User: What surface does this 71-residue minibinder cover on ribonuclease VapC from a Gemmatimonadota bacterium?

Target: MTMVDEILFADTNVFLAATDRSRKHHAEARELLQAAGGGKAVLAVSGQIIREYLVVATRPVEVNGLGLAVEDALKNIDVFTRPPFLFCEESERVSRRLRDLVQTHRLTGKRVHDGNIVATMLAEGIDRLITENAGDFASFKEIEAIGLAFMRL

Starting binder: DDDDDDFERLRRRFRDDDDLDFDELLYAMLNAKAYRARDGRYYIIFFVNKNGFDQIYAAPVSERMARLLRQ

A model of the two together, with the target as the first chain:
């Protein structure tokens, strides 16, 4: 019962883990990205993921960033935004779904960013999220959050 | 057909990339797997170490190469 083109939405920390060789789940992240190239899974990303990646990737190491040169970060982004990856638009419909999620789950502060990931997924009909921190998404019963360490393809 | 044509195509594609040399590209091809993507083309995804971080690459490959790389 393995689907050849299952769609999985990838949280920002998946791409950061694939980039930073010192990350705890670096190997798992690399394997996941290569599975997208191998056709076992289609990884979906959005403009939010790209923006969050750029912020952390170019942030100085001294303040918990990767310290990448802008050119290096953009080079990686070029890969994530093209085939075999699926790029999800952040339409007005995503914004409306976010407002509903904020109301339903009483999202405040930084949790709204997690809500926007879920809103994007729902607008695209994607119900599985891969992340380093699945617990952060546990309250969102609309989706299944899967930890990067427990990902099986 | 043969693997040399696909390797030479990729080598030309990345010839101006200072982060990717001949040995790294050869290693990537020999250890990659490729399957058909949703756009109907086959891709490999590979990684090159740059100062402790991965520079990430994706490139289309021929169907013939993809079959040779699949396990």
């Amino acid at each position: 019962m393995t689907m050849v083109d299952e769609i999985l939405f990838a949280d920002t920390n998946v791409f950061l883990a694939a980039t930073d060789r010192s990350r705890k789940h670096h190997a798992e992240a690399r394997e996941l990205l290569q599975a997208a190239g191998g056709g076992k899974a289609v990884l979906a990303v959005s403009g939010q993921i790209i923006r969050e990646y750029l912020v952390v990737a170019t942030r100085p190491v001294e303040v918990n960033g990767l310290g990448l040169a802008v050119e290096d970060a953009l080079k990686n982004i070029d890969v994530f935004t093209r085939p075999p990856f699926l790029f999800c638009e952040e339409s007005e419909r995503v914004s409306r779904r976010l407002r509903d999620l904020v109301q339903t789950h009483r999202l405040t502060g930084k949790r709204v960013h997690d809500g926007n990931i879920v809103a994007t997924m729902l607008a695209e009909g994607i119900d599985r999220l891969i992340t380093e921190n699945a617990g952060d998404f546990a309250s969102f019963k609309e989706i299944e959050a899967i930890g990067l360490a427990f990902m099986r393809l | 057909d043969d693997d040399d044509d696909d390797f030479e195509r990729l080598r030309r594609r990345f010839r101006d990339d200072d982060d990717l040399d001949f040995d790294e590209l050869l290693y990537a091809m020999l250890n990659a797997k490729a399957y058909r993507a949703r756009d109907g083309r086959y891709y490999i995804i590979f990684f090159v170490n740059k100062n402790g971080f991965d520079q990430i690459y994706a490139a289309p490959v021929s169907e013939r190469m993809a079959r040779l790389l699949r396990q």

Reply: It covers the target's helices and adjoining loops around T19 to V42 and L66 to F85. Nonpolar residues such as L33 and F80 lie among the charged R21, R30, D72 and K75. All structures and binding effects here are computed, not measured.

User: Binder Q55, on strand 2, hydrogen-bonds to the backbone of target D72. Does Q55->I favour or disfavour binding?

Reply: It favours predicted binding, and this design becomes the running best. I55 rests against target D72 and K75, and covering their side-chain carbons probably outweighs the lost bond.

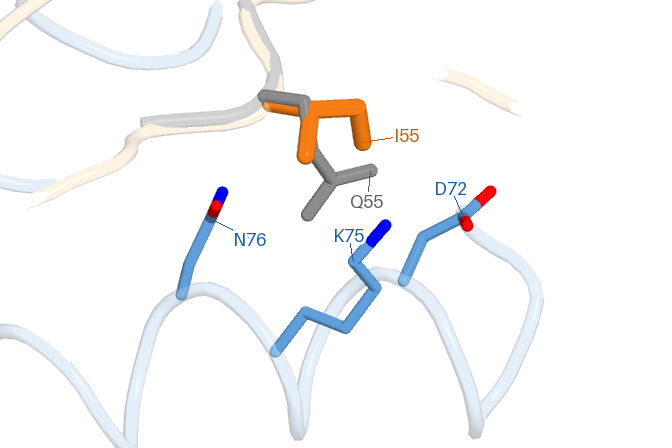
Q55->I, with the old side chain gray, the new one orange, and target D72, K75 and N76 blue. Dashes in these pictures mark polar contacts in a single prediction; the discussion ignores those that don't recur across predictions.

User: What is your verdict on A37->R with D54->L? Loop residue A37 grazes target P84, while D54, on strand 2, salt-bridges target R21 and R30.

Reply: Very unfavourable; predicted binding drops sharply, and no reliable pose emerges. Losing both salt bridges is a plausible cause, though neither edit is isolated.

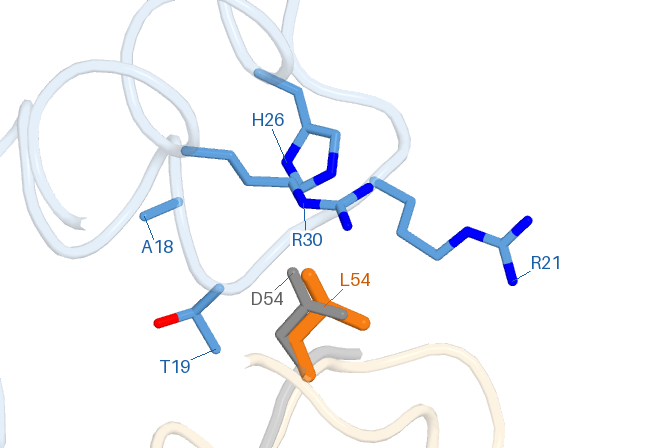
D54->L beside target T19, R21, H26 and R30.

User: Do I45->V, N49->E and P60->E compromise recognition? On strand 1, I45 touches target G37, P84 and F85, and N49 touches R21. P60, on strand 2, has no lasting contact.

Reply: No, predicted recognition improves, and all three are kept. V45 settles against target L33, Q34 and G37, E49 stays against R21, and E60 remains free. Better fit or charge complementarity could be responsible.

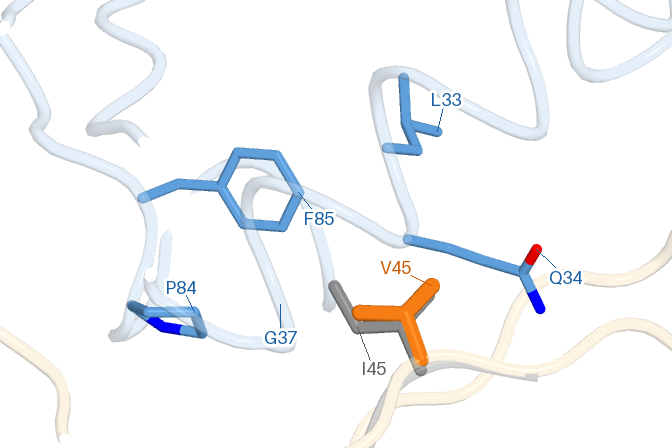
I45->V among target L33, Q34, G37, P84 and F85.

User: Binder F53, on strand 2, lies against target T19, D20, L66 and L68. How would F53->L fare?

Reply: It is predicted on par with the running best and is not kept. Leucine reaches the same residues, suggesting the ring is dispensable.

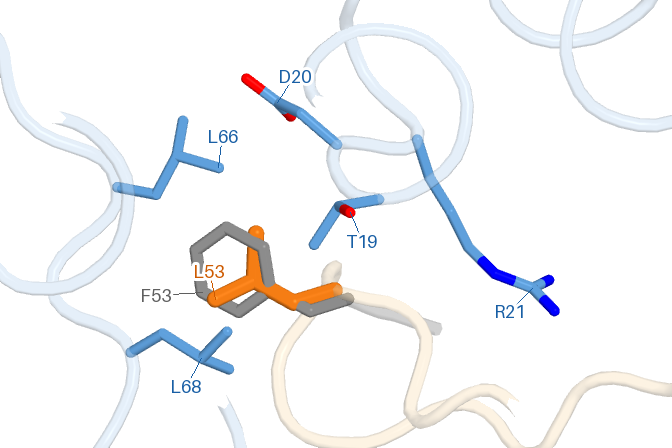
F53->L beside target T19, D20, L66 and L68.

User: How does binding shift with the loop edits D19->S, Y35->F and G52->A? D19 salt-bridges target K75, Y35 contacts target G38 and K40, and G52 shares a backbone hydrogen bond with target R21.

Reply: Predicted binding shifts downward. S19 only hydrogen-bonds to K75, F35 moves to target P84, and A52 keeps the backbone bond. The lost bridge or loop contacts may explain the decline.

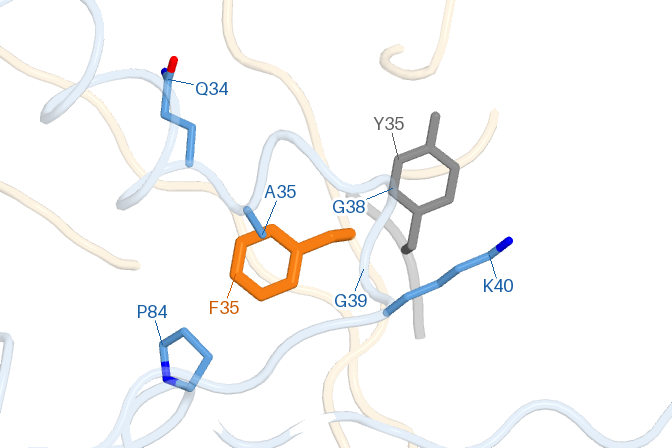
Y35->F near target G38, K40 and P84.

User: Comment on D17->S, D39->K and I56->L. In the binder's loops, D17 salt-bridges target K75 and D39 brushes target P83. I56, on strand 2, nestles against target L33, N76 and F80.

Reply: They strongly disfavour predicted binding, leaving no dependable pose. The lost charge pair or leucine's different branching could matter, but their effects cannot be separated.

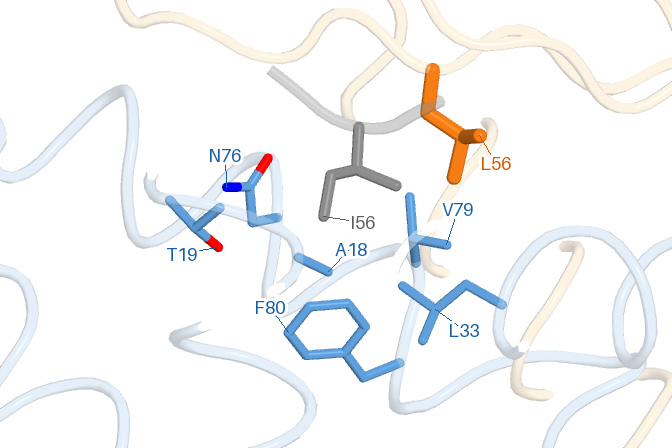
I56->L laid onto the earlier design's pose, near target L33, N76 and F80.

User: What verdict would you give Y35->M with A58->V? Binder Y35 meets target G38 and K40, and A58, on strand 2, just reaches target V79.

Reply: Neutral; modelled binding is flat, so the running best stands. M35 keeps a backbone bond to target G38 and touches G39, while V58 covers target V79 and F85. A loss and a gain may cancel.

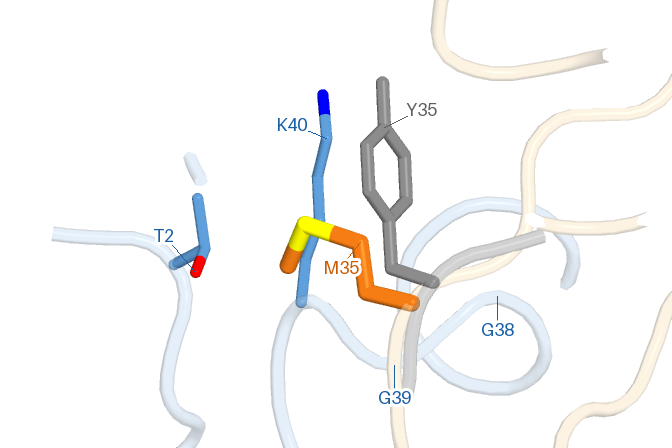
Y35->M near target G38, G39 and K40.

User: Do A32->S, E49->D and I55->R compromise recognition? Loop residue A32 has no stable partner, E49 touches target R21, and I55 touches target D72 and K75.

Reply: No, predicted recognition is about unchanged, and none is kept. D49 gains a salt bridge to R21, but R55 puts positive charge beside K75, which loses its bridges to binder D17 and D19. These effects may offset each other.

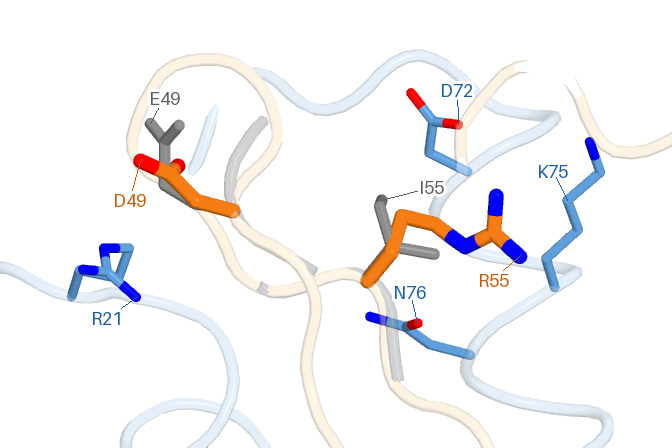
I55->R and E49->D with target R21, D72 and K75.

User: How would a design with K33->T, Y35->A and I56->K fare? Loop residue K33 skims target G38, Y35 contacts G38 and K40, and I56 meets target L33, N76 and F80.

Reply: It is predicted to fare far worse, with no trustworthy placement. Lysine in a largely nonpolar site is one suspect, and removing the tyrosine ring is another.

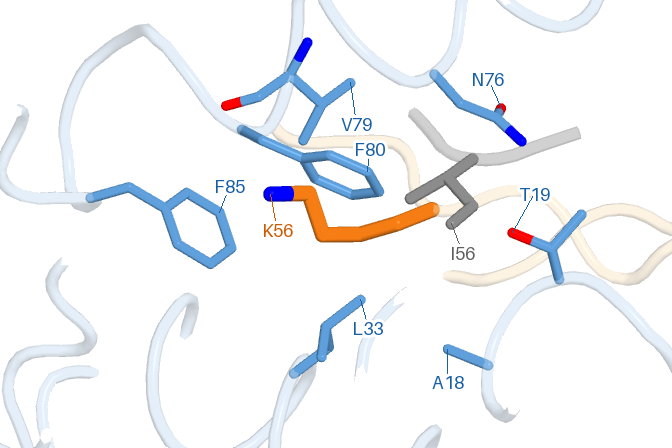
I56->K laid onto the earlier design's pose, near target L33, V79 and F80.

User: How does binding shift with A32->S and A58->V? A32 makes no regular contact, and A58 grazes target V79.

Reply: Computed binding shifts upward, and both edits join the running best. S32 still has no partner, whereas V58 lies against target V79 and F85, and binder D54 gains packing with target H26. Valine's added nonpolar contact is the likelier cause.

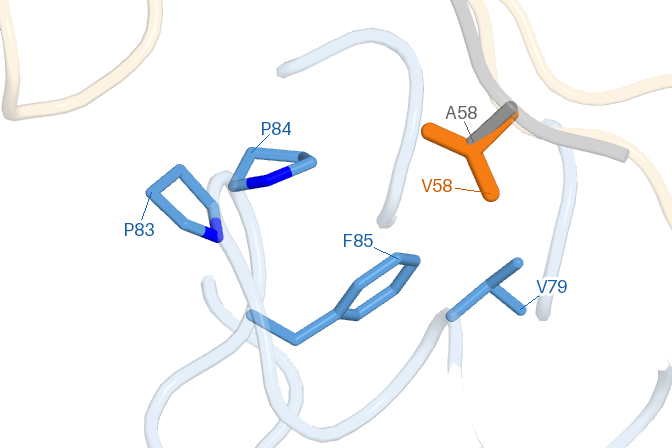
A58->V beside target V79, P84 and F85.

User: Do Y35->M and I55->R favour binding? Y35 now spans target G38, G39 and K40, and I55 leans on target D72 and K75.

Reply: They strongly disfavour it in the prediction. M35 contacts only G38. R55 salt-bridges D72 but sits close to K75, which again loses binder D17 and D19. The new bridge apparently cannot repay those losses.

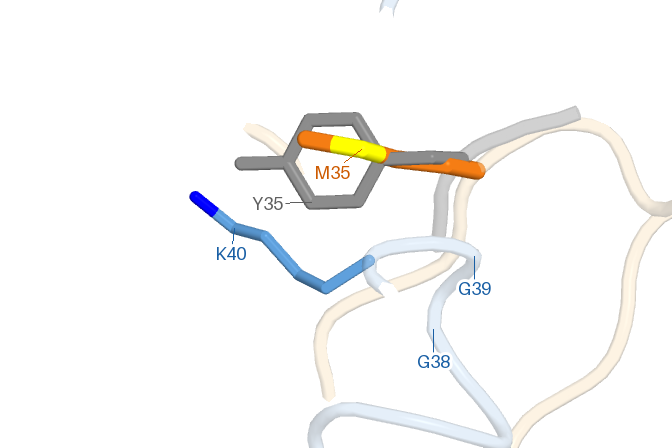
Y35->M beside target G38, G39 and K40.

User: And your verdict on Y35->M alone, replacing the ring that lies along target G38 to K40?

Reply: Unfavourable; predicted binding goes down. M35 keeps the backbone bond to G38 but loses G39 and K40, so the broad ring probably covers this loop better than a flexible chain.

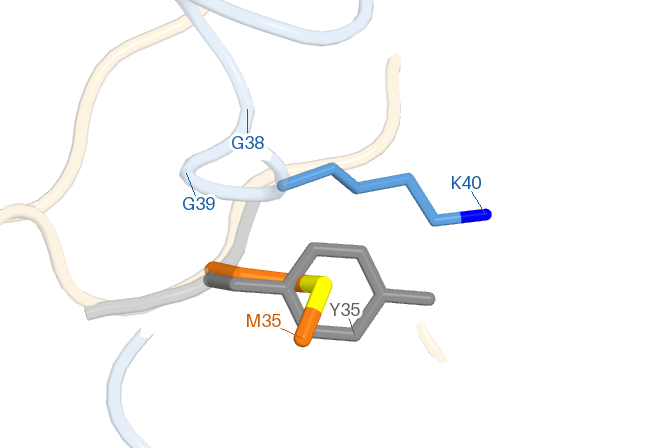
Y35->M at the target loop G38 to K40.

User: Do F7->I, Y35->M and I55->R compromise recognition? F7, in helix 1, has no lasting contact, Y35 covers that same target loop, and I55 meets target D72 and K75.

Reply: Yes, modelled recognition suffers. M35 touches target G39 and K40, and R55 pairs with D72, while K75 again loses its bridges, a likely cost. The contacts do not explain why the drop is smaller with F7->I.

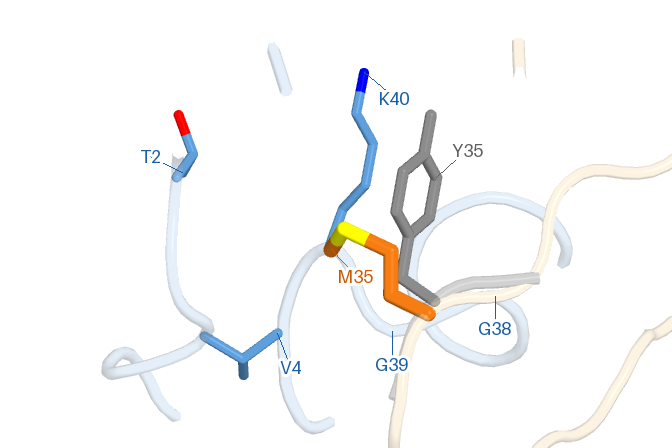
Y35->M with target V4, G38, G39 and K40.

User: Binder I56 rests on target N76 and F80. How would I56->K fare alone?

Reply: Far worse than the running best, by prediction, with no credible pose. Burying a charge beside F80 is probably too costly.

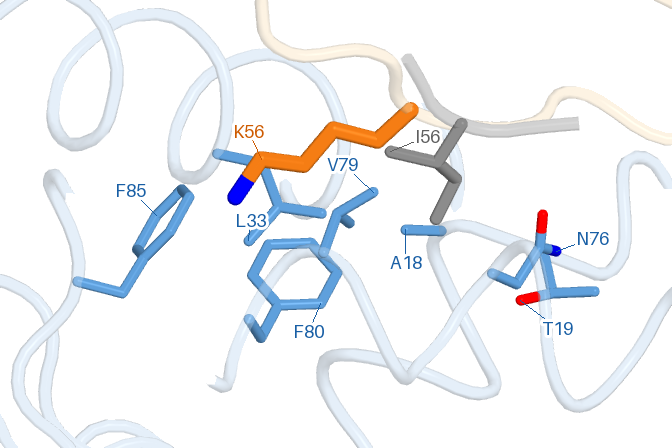
I56->K laid onto the earlier design's pose, near target N76 and F80.

User: How does binding shift with R38->K, K50->R and V58->A? Loop residue R38 touches target V42, K50 on strand 1 salt-bridges target D72, and V58 covers target V79 and F85.

Reply: Predicted binding shifts steeply downward. K38 and R50 keep those partners, but A58 only brushes target V79 and P84. Losing the valine seems the main cost, though it is not isolated.

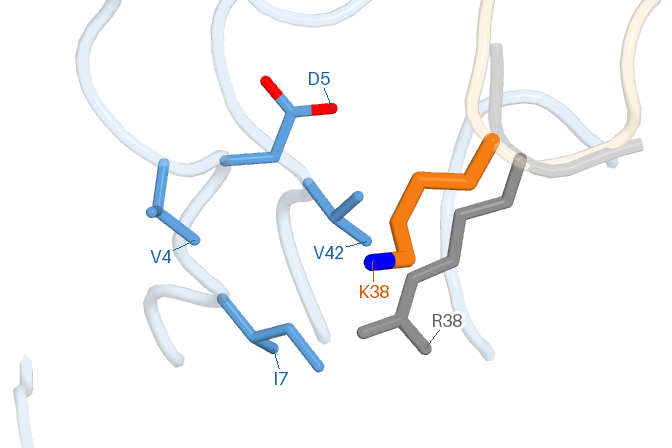
R38->K near target D5, I7 and V42.

User: Comment on R13->E, E49->P and F53->L. R13, in helix 1, has no stable partner, E49 touches target R21, and F53 touches target T19, L66 and L68.

Reply: They disfavour predicted binding. P49 and L53 retain those contacts, but binder V45 loses packing with target Q34, and V58 with target F85. Proline may distort strand 1.

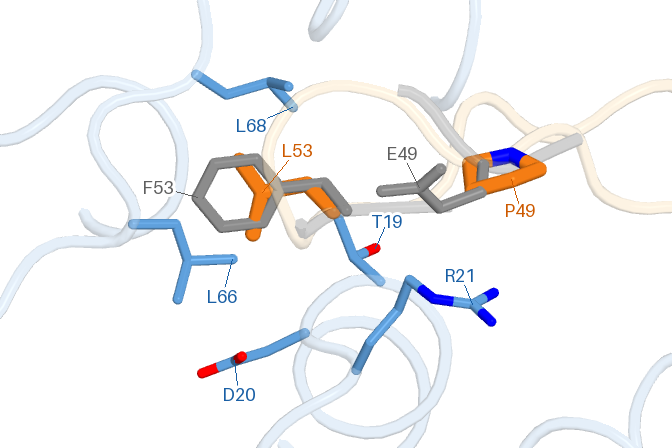
F53->L and E49->P with target T19, R21, L66 and L68.

User: Which design comes out best overall?

Reply: The one carrying A32->S, I45->V, N49->E, Q55->I, A58->V and P60->E. It is predicted to bind far better than the start, with a confidently modelled interface.

Its sequence: DDDDDDFERLRRRFRDDDDLDFDELLYAMLNSKAYRARDGRYYIVFFVEKNGFDIIYVAEVSERMARLLRQ

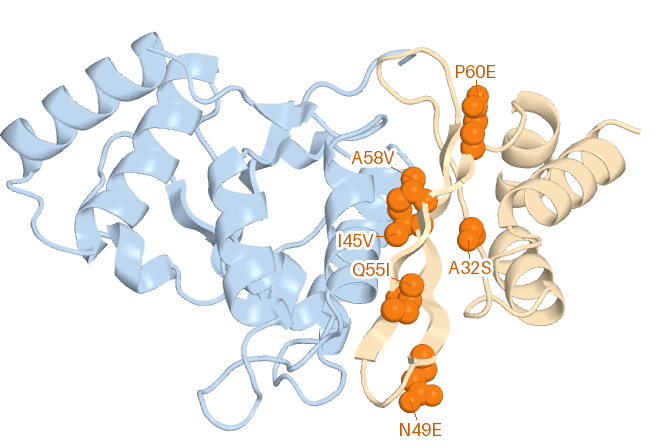
The whole complex, with the target pale blue, the binder pale orange and side chains that differ from the start as orange spheres.

User: What does this target want from a binder?

Reply: The predictions favour nonpolar side chains along strand 2: I55 against target D72 and K75, I56 against N76 and F80, and V58 against V79 and F85. Binder position 53 accepts phenylalanine or leucine. Binder V45 and F47 cover target L33 and Q34, and tyrosine at 35 suits the target's G38 loop.

Around these, they favour complementary charges: binder D54 facing target R21 and R30, binder D17 and D19 facing target K75, and binder K50 facing target D72. They argue against lysine at 56 and methionine at 35. Less directly, from combined edits, they also discourage arginine at 55, proline at 49, shrinking V58 and removing the charge at 54.